Sixteen Questions Are Not Needed to Begin: What Makes a Minibinder Fit Glutathione S-transferase stcT?That title gives away the number of trials, so please discard it. The document starts here.

Designing a Minibinder Against Glutathione S-transferase stcT

The target is glutathione S-transferase stcT from Emericella nidulans, and the sequence shown may be one domain of it.

Target sequence: MPFGTLYTRPFNPRSLAILAIAKANNLPLKIKTITSFKDATEEYLQLNPLGKIPTFVGADGYVLTESIAIALYDSNTTLLGTTGQEYASIIRWMAFGITEILPALGGWFNPLIGRANFNADNIYQSKDDTLARLKILDNHLCGREYLVGETLSLADLFVLGIVQGAFRFFLDKRWRDEHRNLSTWFERVHALPIVVDVAGPPVLAEYEMPIQPPK

Starting minibinder: EEEEEEELRARARRLMKRLKNAEDDDDDDDDDDDDVTTLLNEMEKLTHKMMKVTTDKDEVYDIQREAFYRYF

Computed backbone of the complex, before any changes:
Amino acid sequence: MPFGTLYTRPFNPRSLAILAIAKANNLPLKIKTITSFKDATEEYLQLNPLGKIPTFVGADGYVLTESIAIALYDSNTTLLGTTGQEYASIIRWMAFGITEILPALGGWFNPLIGRANFNADNIYQSKDDTLARLKILDNHLCGREYLVGETLSLADLFVLGIVQGAFRFFLDKRWRDEHRNLSTWFERVHALPIVVDVAGPPVLAEYEMPIQPPK
Amino acid sequence: EEEEEEELRARARRLMKRLKNAEDDDDDDDDDDDDVTTLLNEMEKLTHKMMKVTTDKDEVYDIQREAFYRYF
């Protein structure tokens, strides 16, 4: 029997770390893909009242929502640093990703693919906000191989999932050359076997997706 | 150049069909070649190539939106 079922979709920014850490811990997950609100409305809302992904349902019936909580649960006490300060820092970077980076990136990305209203001024503001937050990561990674401590942690995996869409759709070679600390970190962490096994090799934007209304 | 563009467009149509078929399958089934993650990565690489040679950039953006809308 699997360890549990994860309701998600491919490349969901909140789910990559969950998939990778479960793979690393040999925790078999059954994946159920949610591709439409209509397919998941009534039954799914019993599991996740907000109708959002990811949602975890353990083999024992334990239901857990919120991606940080699920990642912590599936880590099975691994990749959480070795001190209280390292643990707090790991949670801090995961929270920064979820509360600061992802909303800004969403404001840039979602209007361009038809998930939100197109307003050019708002999208440019979201782009600026995203890039400012990525600059904070780039500065932090100066002289560091990982976000926290000297070894891989859940902070790296979780933030990788949060920023992967930016690297895939927006951050072209010029930008990456100007932000080498973050870009080198992204390529290194994304190339880890536990990440490649669940998400494939990294895909890096060759051009920034233009700010244009979707047809 | 026009032959390359049409070949890439034909590949995009085949990939989109494979994506749709993979979406309809039960996820506890089998066939490795139709993994959604792999197909989406292939589609992204293909649309990047298409963007370099296309006479209709809006078509390529529409393909990207259609493939990625439900997955990102």
């Amino acid at each position: 029997m699997p360890f549990g079922t994860l309701y998600t979709r491919p490349f969901n920014p909140r789910s990559l770390a969950i998939l990778a850490i479960a793979k690393a811990n040999n925790l078999p997950l059954k994946i159920k893909t949610i591709t439409s609100f209509k397919d998941a409305t009534e039954e799914y809302l019993q599991l996740n009242p907000l109708g959002k992904i990811p949602t975890f349902v353990g083999a024992d019936g334990y239901v857990l929502t919120e991606s940080i909580a699920i990642a912590l649960y599936d880590s099975n006490t691994t990749l959480l640093g070795t001190t209280g300060q390292e643990y707090a820092s790991i949670i801090r970077w995961m929270a920064f990703g979820i509360t600061e980076i992802l909303p800004a990136l969403g404001g840039w990305f979602n209007p361009l693919i038809g998930r939100a209203n197109f307003n050019a001024d708002n999208i440019y503001q979201s782009k600026d906000d995203t890039l400012a937050r990525l600059k904070i990561l780039d500065n932090h990674l100066c002289g560091r191989e990982y976000l926290v401590g000297e070894t891989l942690s859940l902070a790296d995996l979780f933030v990788l999932g949060i920023v992967q869409g930016a690297f895939r759709f927006f951050l072209d070679k010029r930008w990456r050359d100007e932000h080498r600390n973050l870009s080198t970190w992204f390529e290194r962490v994304h190339a880890l076997p536990i990440v490649v096994d669940v998400a494939g090799p990294p895909v890096l934007a060759e051009y920034e997706m233009p700010i244009q209304p979707p047809k | 150049e026009e032959e390359e563009e049409e070949e890439l467009r034909a590949r995009a149509r085949r990939l989109m069909k494979r994506l749709k078929n993979a979406e309809d399958d039960d996820d506890d089934d089998d066939d490795d070649d139709d993994d959604v993650t792999t197909l989406l990565n292939e589609m992204e690489k293909l649309t990047h190539k298409m963007m370099k040679v296309t006479t209709d950039k809006d078509e390529v953006y529409d393909i990207q939106r259609e493939a990625f809308y439900r997955y990102f």

Every structure and every outcome below is computed, obtained by comparing how a structure prediction model rates each interface, and none is a laboratory measurement.

Problem: Thr37 sits on the binder's second helix, where it touches the target's Phe11 and Ala199. The first candidate makes the swap p.Thr37Phe, putting a large aromatic ring where a small side chain was. Does the extra size help?

Solution: It makes no real difference in silico, and the starting design stays the running best. Phe37 keeps Phe11 and Ala199 and adds Pro10, while the binder's His48 lets go of Tyr207. The new contact and the lost one may roughly offset each other.

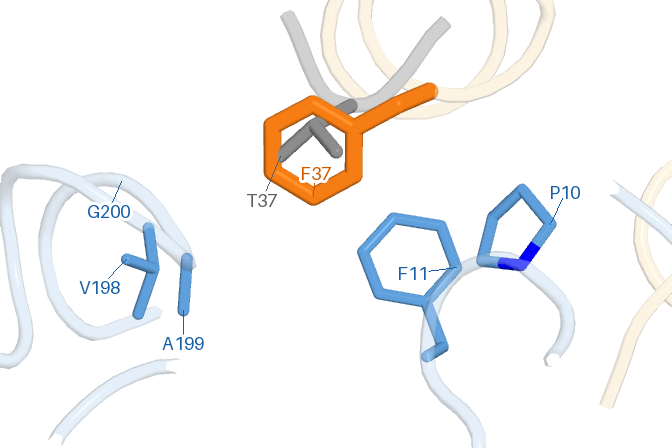
p.Thr37Phe, with the old side chain in gray, the new one in orange and the target's Pro10, Phe11, Val198, Ala199 and Gly200 in blue. Dashes in these pictures mark polar contacts in a single prediction; a bond that most other predictions lack is treated as absent in the text.

Problem: Asp27 lies in a loop of the binder and has no lasting contact with the target. The swap is p.Asp27Trp, a charged side chain exchanged for the largest aromatic one. Can a big residue make an idle position useful?

Solution: The candidate ranks level with the running best, which is kept. Trp27 does reach the target, resting against Ile31 and Lys32, yet no predicted gain follows. Perhaps this contact adds too little to count.

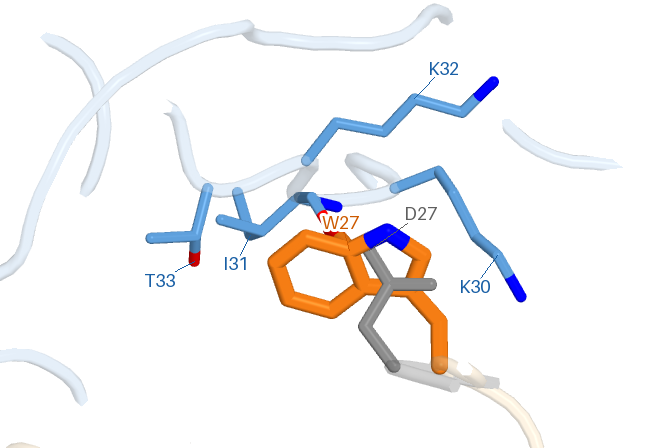
p.Asp27Trp, shown near the target's Lys30, Ile31, Lys32 and Thr33.

Problem: Met51, on the second helix, lies against the target's Tyr207. Consider p.Met51Pro. What should we expect when proline enters a helix?

Solution: A predicted loss, so the running best is unchanged. The model settles on no reliable placement for this candidate, which leaves no new contacts to read. Proline generally disrupts helices, and that is the likely reason.

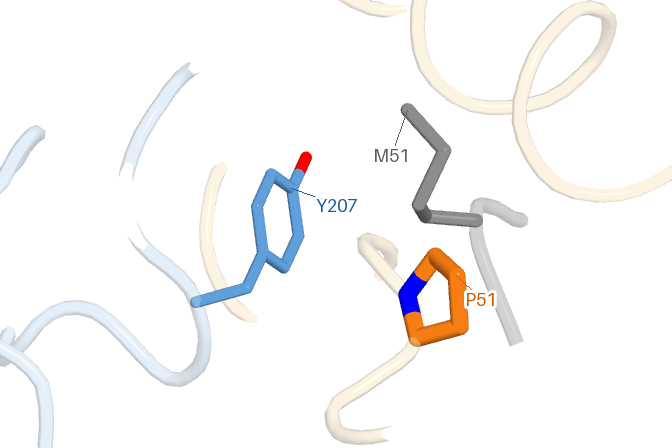
p.Met51Pro laid onto the earlier design's pose, with the target's Tyr207.

Problem: On the third helix, the binder's Tyr61 touches the target's Tyr207 and Pro210. The swap p.Tyr61Leu removes the ring but keeps a nonpolar side chain. Is the ring needed?

Solution: Apparently not, since the candidate neither outperforms nor underperforms the running best, and that design is retained. Leu61 gives up Tyr207, holds Pro210 and picks up Gln212, while the binder's Tyr69 gains Phe37. A nonpolar side chain of either shape seems to serve here.

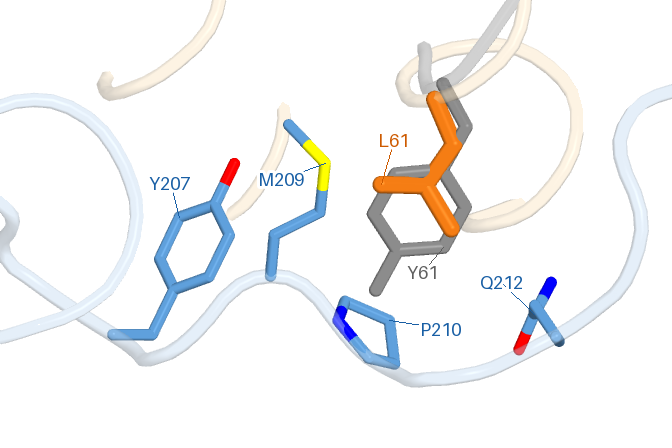
p.Tyr61Leu, with the target's Tyr207, Met209, Pro210 and Gln212.

Problem: Lys52, on the second helix, forms a salt bridge with the target's Glu206. With p.Lys52Leu the charge disappears. How much is that salt bridge worth?

Solution: Little, by this prediction: the ranking barely moves and the running best stands. Leu52 finds no lasting contact, and the whole binder shifts. Val36 leaves Pro10 and Thr37 leaves Phe11 and Ala199, while Tyr71 meets Arg9 and the backbone of Glu23 hydrogen-bonds to Thr35. Because so much moves at once, the contacts don't isolate the value of the charge.

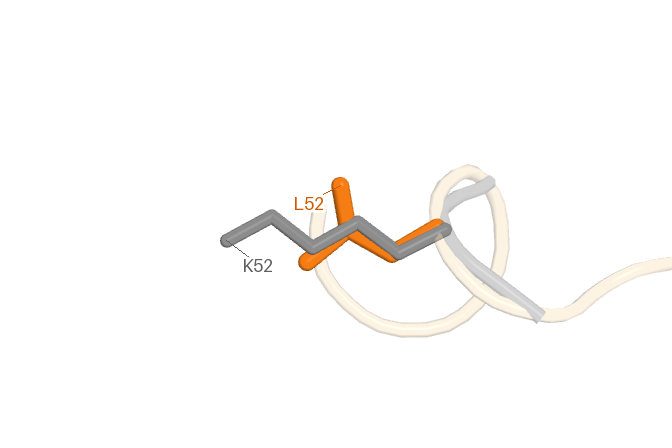
p.Lys52Leu, with the old binder laid onto the new pose and no target residue close enough to be drawn.

Problem: Glu44, on the second helix, makes a salt bridge with the target's Arg168 and also lies against Arg168 and Val203. The swap p.Glu44Thr trades the charge for a smaller, neutral, still polar side chain. Which suits the spot better?

Solution: Threonine, with a large predicted gain. This candidate becomes the running best, and Thr44 is carried forward. Thr44 hydrogen-bonds to Arg168 and stays against Val203, which Asn41 and Lys45 now touch too, while Glu23 reaches Phe37. A likely reason is that a small, uncharged side chain sits more easily beside nonpolar Val203.

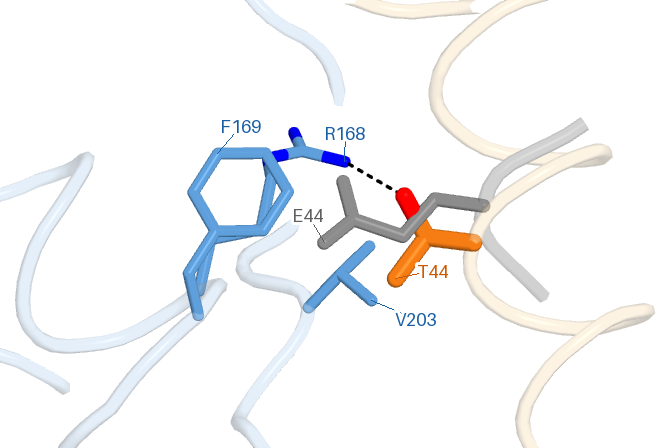
p.Glu44Thr, with the target's Arg168, Phe169 and Val203.

Problem: Val60, at the start of the third helix, only grazes the target's Tyr207. Now try p.Val60Glu, which puts a negative charge in place of a nonpolar side chain. Can a position with so little contact matter?

Solution: It can: the candidate falls far behind in silico, and the running best with Thr44 remains. Glu60 has no lasting contact. Nearby, His48 loses Tyr207, Lys52 loses its salt bridge with Glu206 and Glu23 loses Phe37, although Leu40 gains Pro10, Met51 gains Met209 and His48 hydrogen-bonds to the backbone of Arg168. The new charge may be unwelcome here, but the contacts don't fully explain so large a loss.

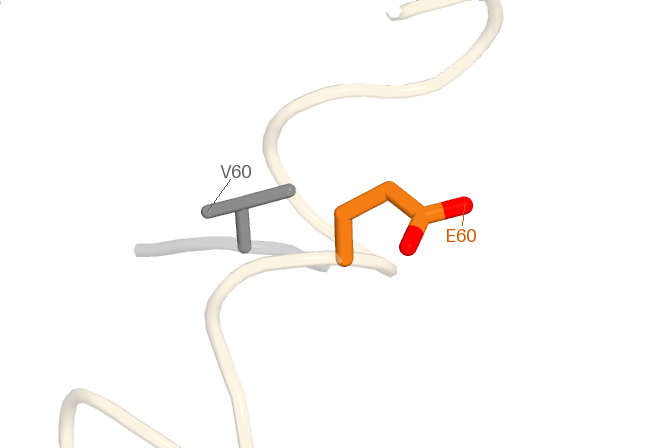
p.Val60Glu, with the old binder laid onto the new pose and no target residue close enough to be drawn.

Problem: Asn41, on the second helix, hydrogen-bonds through its side chain to the target's Arg168 and to the backbone of Ala199, and it lies against Val203. The swap p.Asn41Ser keeps a polar group on a shorter side chain. Is being polar enough?

Solution: No. The predicted loss is large, and the running best is kept. The model finds no trustworthy placement for the candidate, so its contacts can't be read. Serine is probably too short to replace what asparagine does.

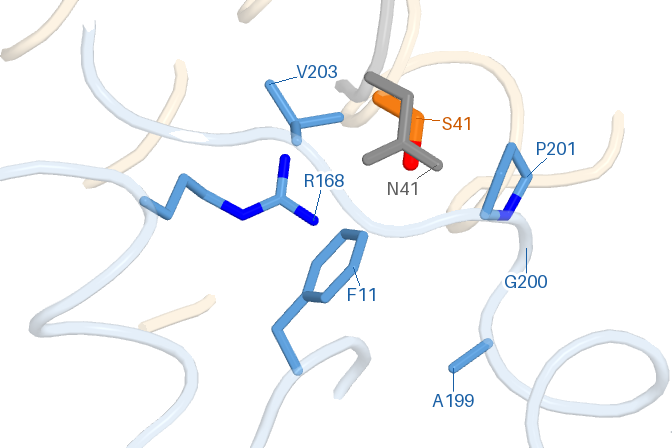
p.Asn41Ser, with the target's Phe11, Arg168, Ala199, Gly200, Pro201 and Val203.

Problem: Phe72 ends the chain in a loop, against the target's Phe11, Phe109 and Phe169, and its backbone hydrogen-bonds to Arg115. Does p.Phe72Leu, nonpolar but without a ring, change the result?

Solution: Hardly at all, and the running best stays in place. Leu72 keeps every one of those contacts. Elsewhere, Glu23 loses Phe37, and the backbones of Tyr69 and Arg70 lose their hydrogen bonds with Ser36. What this position seems to need is a nonpolar side chain, aromatic or not.

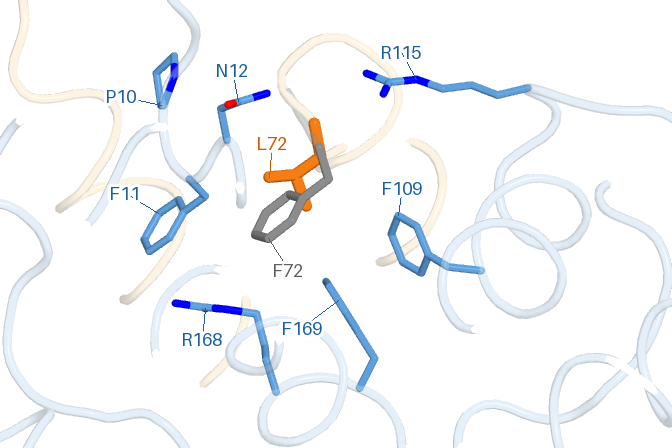
p.Phe72Leu, with the target's Pro10, Phe11, Asn12, Phe109, Arg115, Arg168 and Phe169.

Problem: Arg65, on the third helix, hydrogen-bonds through its side chain to the backbones of the target's Leu112 and Gln212, and it touches Leu112, Ile113 and Pro214. The swap is p.Arg65Trp. Could a broad ring do better among these neighbours?

Solution: It underperforms in silico, so the running best is unchanged. Trp65 hydrogen-bonds to the backbone of Ile113 and still touches Ile113 and Pro214, but it loses Leu112 and Gln212. Tyr61 and Gln64 also leave Tyr207, and Gln64 leaves Met209. The missing hydrogen bonds of arginine are a plausible cause.

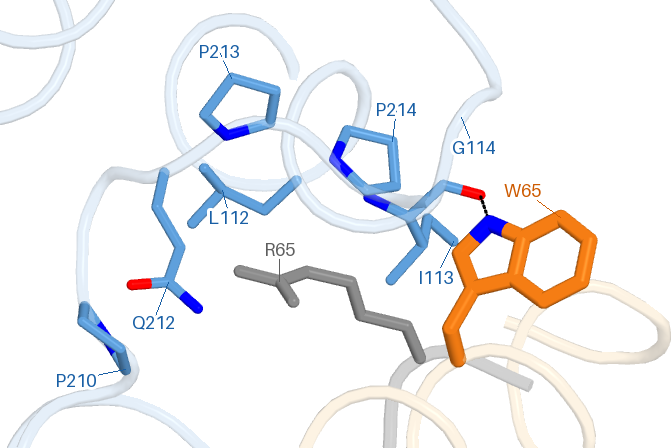
p.Arg65Trp, with the target's Leu112, Ile113, Gly114, Pro210, Gln212, Pro213 and Pro214.

Problem: Val36, at the start of the second helix, rests against the target's Pro10. What does the longer, more flexible side chain of p.Val36Met bring?

Solution: No clear change in rank, and the running best holds. Met36 still meets Pro10, where Leu40 joins it, and Glu23 touches Thr35. In exchange, Gln64 loses Tyr207, Phe68 loses Arg168 and the backbone of Arg70 loses its hydrogen bond with Ser36. Both side chains are nonpolar, which may be all Pro10 asks for.

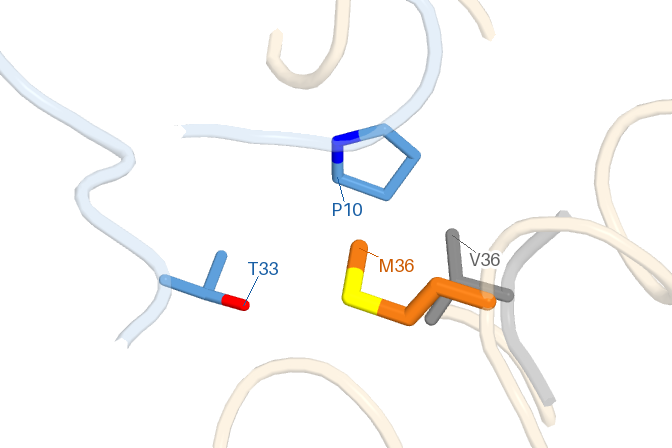
p.Val36Met, with the target's Pro10 and Thr33.

Problem: Return to Arg65, with its side-chain hydrogen bonds to the backbones of Leu112 and Gln212 and its contacts with Leu112, Ile113 and Pro214. This time the swap is p.Arg65His, a smaller ring that can also hydrogen-bond. Is that a fair substitute?

Solution: Not by this prediction, which is again a loss, and Arg65 stays in the running best. His65 hydrogen-bonds to the backbone of Ile113 and touches Ile113 and Pro214, just as tryptophan does. The links to Leu112 and Gln212 are missing once more, which supports the same inference.

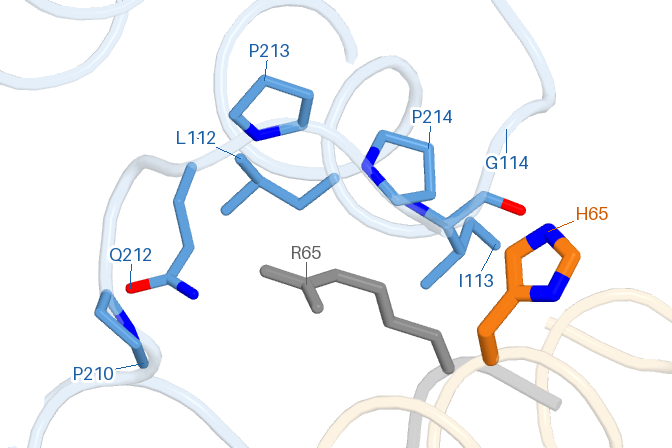
p.Arg65His, with the target's Leu112, Ile113, Gly114, Pro210, Gln212, Pro213 and Pro214.

Problem: Asn41 still bonds to Arg168 and the backbone of Ala199 and lies against Val203. What if p.Asn41Gly removes its side chain altogether?

Solution: The candidate drops far below the running best, which is retained. Here too the model offers no dependable placement. Glycine has no side chain with which to make asparagine's hydrogen bonds, and that probably contributes.

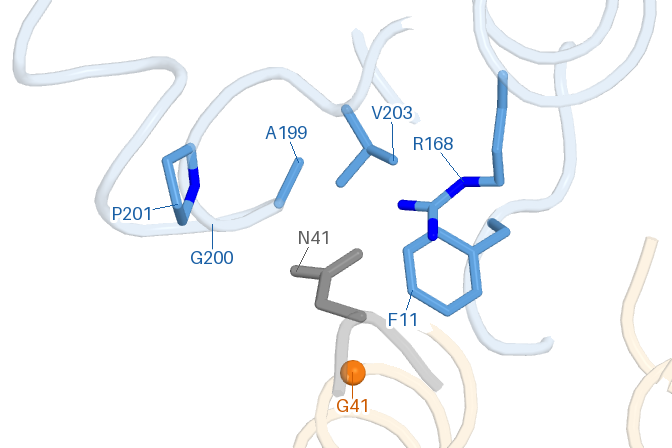
p.Asn41Gly, with the target's Phe11, Arg168, Ala199, Gly200, Pro201 and Val203.

Problem: Thr37 touches Phe11 and Ala199, and a larger residue has already been tried there. What does p.Thr37Gly do, going the other way?

Solution: It brings a predicted loss, and the running best keeps Thr37. Gly37 does little more than brush Pro10 and Phe11, and Ala199 is lost. Some side chain appears to be needed to fill this spot, which fits with phenylalanine having been tolerated.

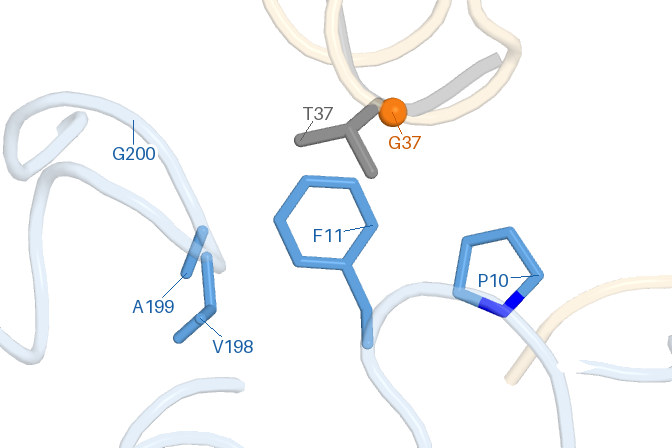
p.Thr37Gly, with the target's Pro10, Phe11, Val198, Ala199 and Gly200.

Problem: Arg65 once more, holding the backbones of Leu112 and Gln212 and touching Leu112, Ile113 and Pro214. Does p.Arg65Tyr, a ring with a hydroxyl group, fare differently?

Solution: It also underperforms in silico, and the running best goes on unchanged. Tyr65 touches Ile113 and Pro214 but makes none of arginine's hydrogen bonds. Asp62 gains a salt bridge with Lys215 and Tyr69 gains Phe37, while Glu23 loses Phe37 and both Tyr61 and Gln64 lose Tyr207. The gains evidently don't make up for the losses.

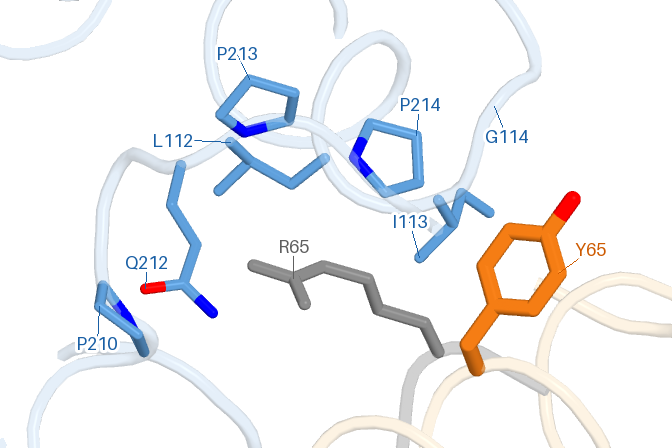
p.Arg65Tyr, with the target's Leu112, Ile113, Gly114, Pro210, Gln212, Pro213 and Pro214.

Problem: Phe68, on the third helix, lies against the target's Arg168 and Phe169. The swap p.Phe68Met replaces a rigid ring with a flexible nonpolar chain. Which does this surface prefer?

Solution: Methionine, with a plain predicted gain, so this candidate becomes the running best. Met68 leaves Arg168, keeps Phe169 and adds Leu112, Ile113, Phe170 and Met209. Thr47 now touches and hydrogen-bonds to Tyr207, and Tyr61 meets Met209. The costs are Thr44's hydrogen bond to Arg168, Lys52's salt bridge with Glu206 and Glu23's contact with Phe37. A flexible side chain may simply adapt better to these nonpolar neighbours.

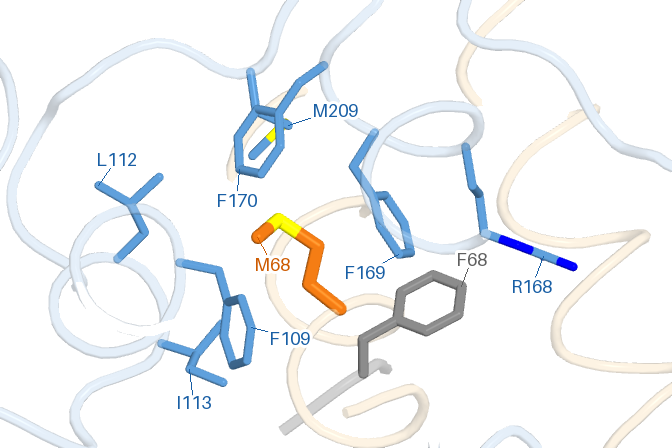
p.Phe68Met, with the target's Phe109, Leu112, Ile113, Arg168, Phe169, Phe170 and Met209.

The overall best is therefore the starting design with p.Glu44Thr and p.Phe68Met, and its predicted gain over the start is large.

Final minibinder: EEEEEEELRARARRLMKRLKNAEDDDDDDDDDDDDVTTLLNEMTKLTHKMMKVTTDKDEVYDIQREAMYRYF

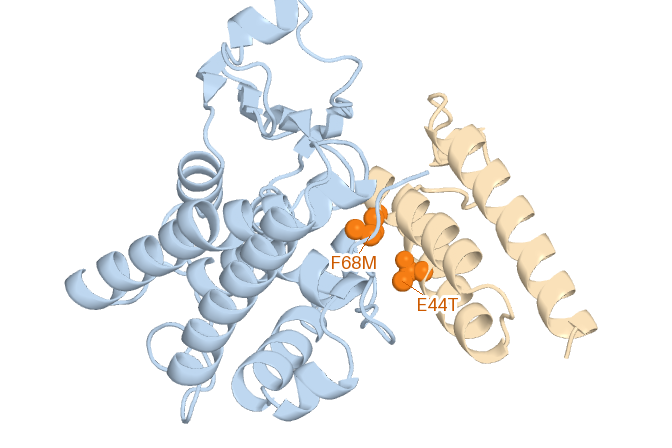
The whole final complex, with the target in pale blue, the binder in pale orange and the changed side chains, Thr44 and Met68, as orange spheres.

What does this target want from a binder? The predictions favor a second helix with asparagine at 41, facing Arg168 and Val203, since neither serine nor glycine replaces it. They favor a real side chain at 37, against Phe11 and Ala199: threonine and phenylalanine rank alike, and glycine loses. At 44, beside Val203, small and neutral threonine is preferred to charged glutamate, even though glutamate has a salt bridge.

On the third helix, they favor arginine at 65, where its side chain can bond to the backbone of Leu112; tryptophan, histidine and tyrosine all fall short. At 68, flexible, nonpolar methionine suits the surface formed by Leu112, Ile113, Phe169, Phe170 and Met209 better than phenylalanine does, though that comparison was made only with Thr44 in place.

Other positions are more forgiving. Nonpolar side chains of different shapes rank alike at 36, 61 and 72, and the single swaps at 27 and 52 change little. What the predictions advise against is proline at 51 and a negative charge at 60, each judged from one swap. A new contact or a salt bridge is not a gain in itself: what counts is whether the side chain suits its neighbours and leaves the rest of the interface in place.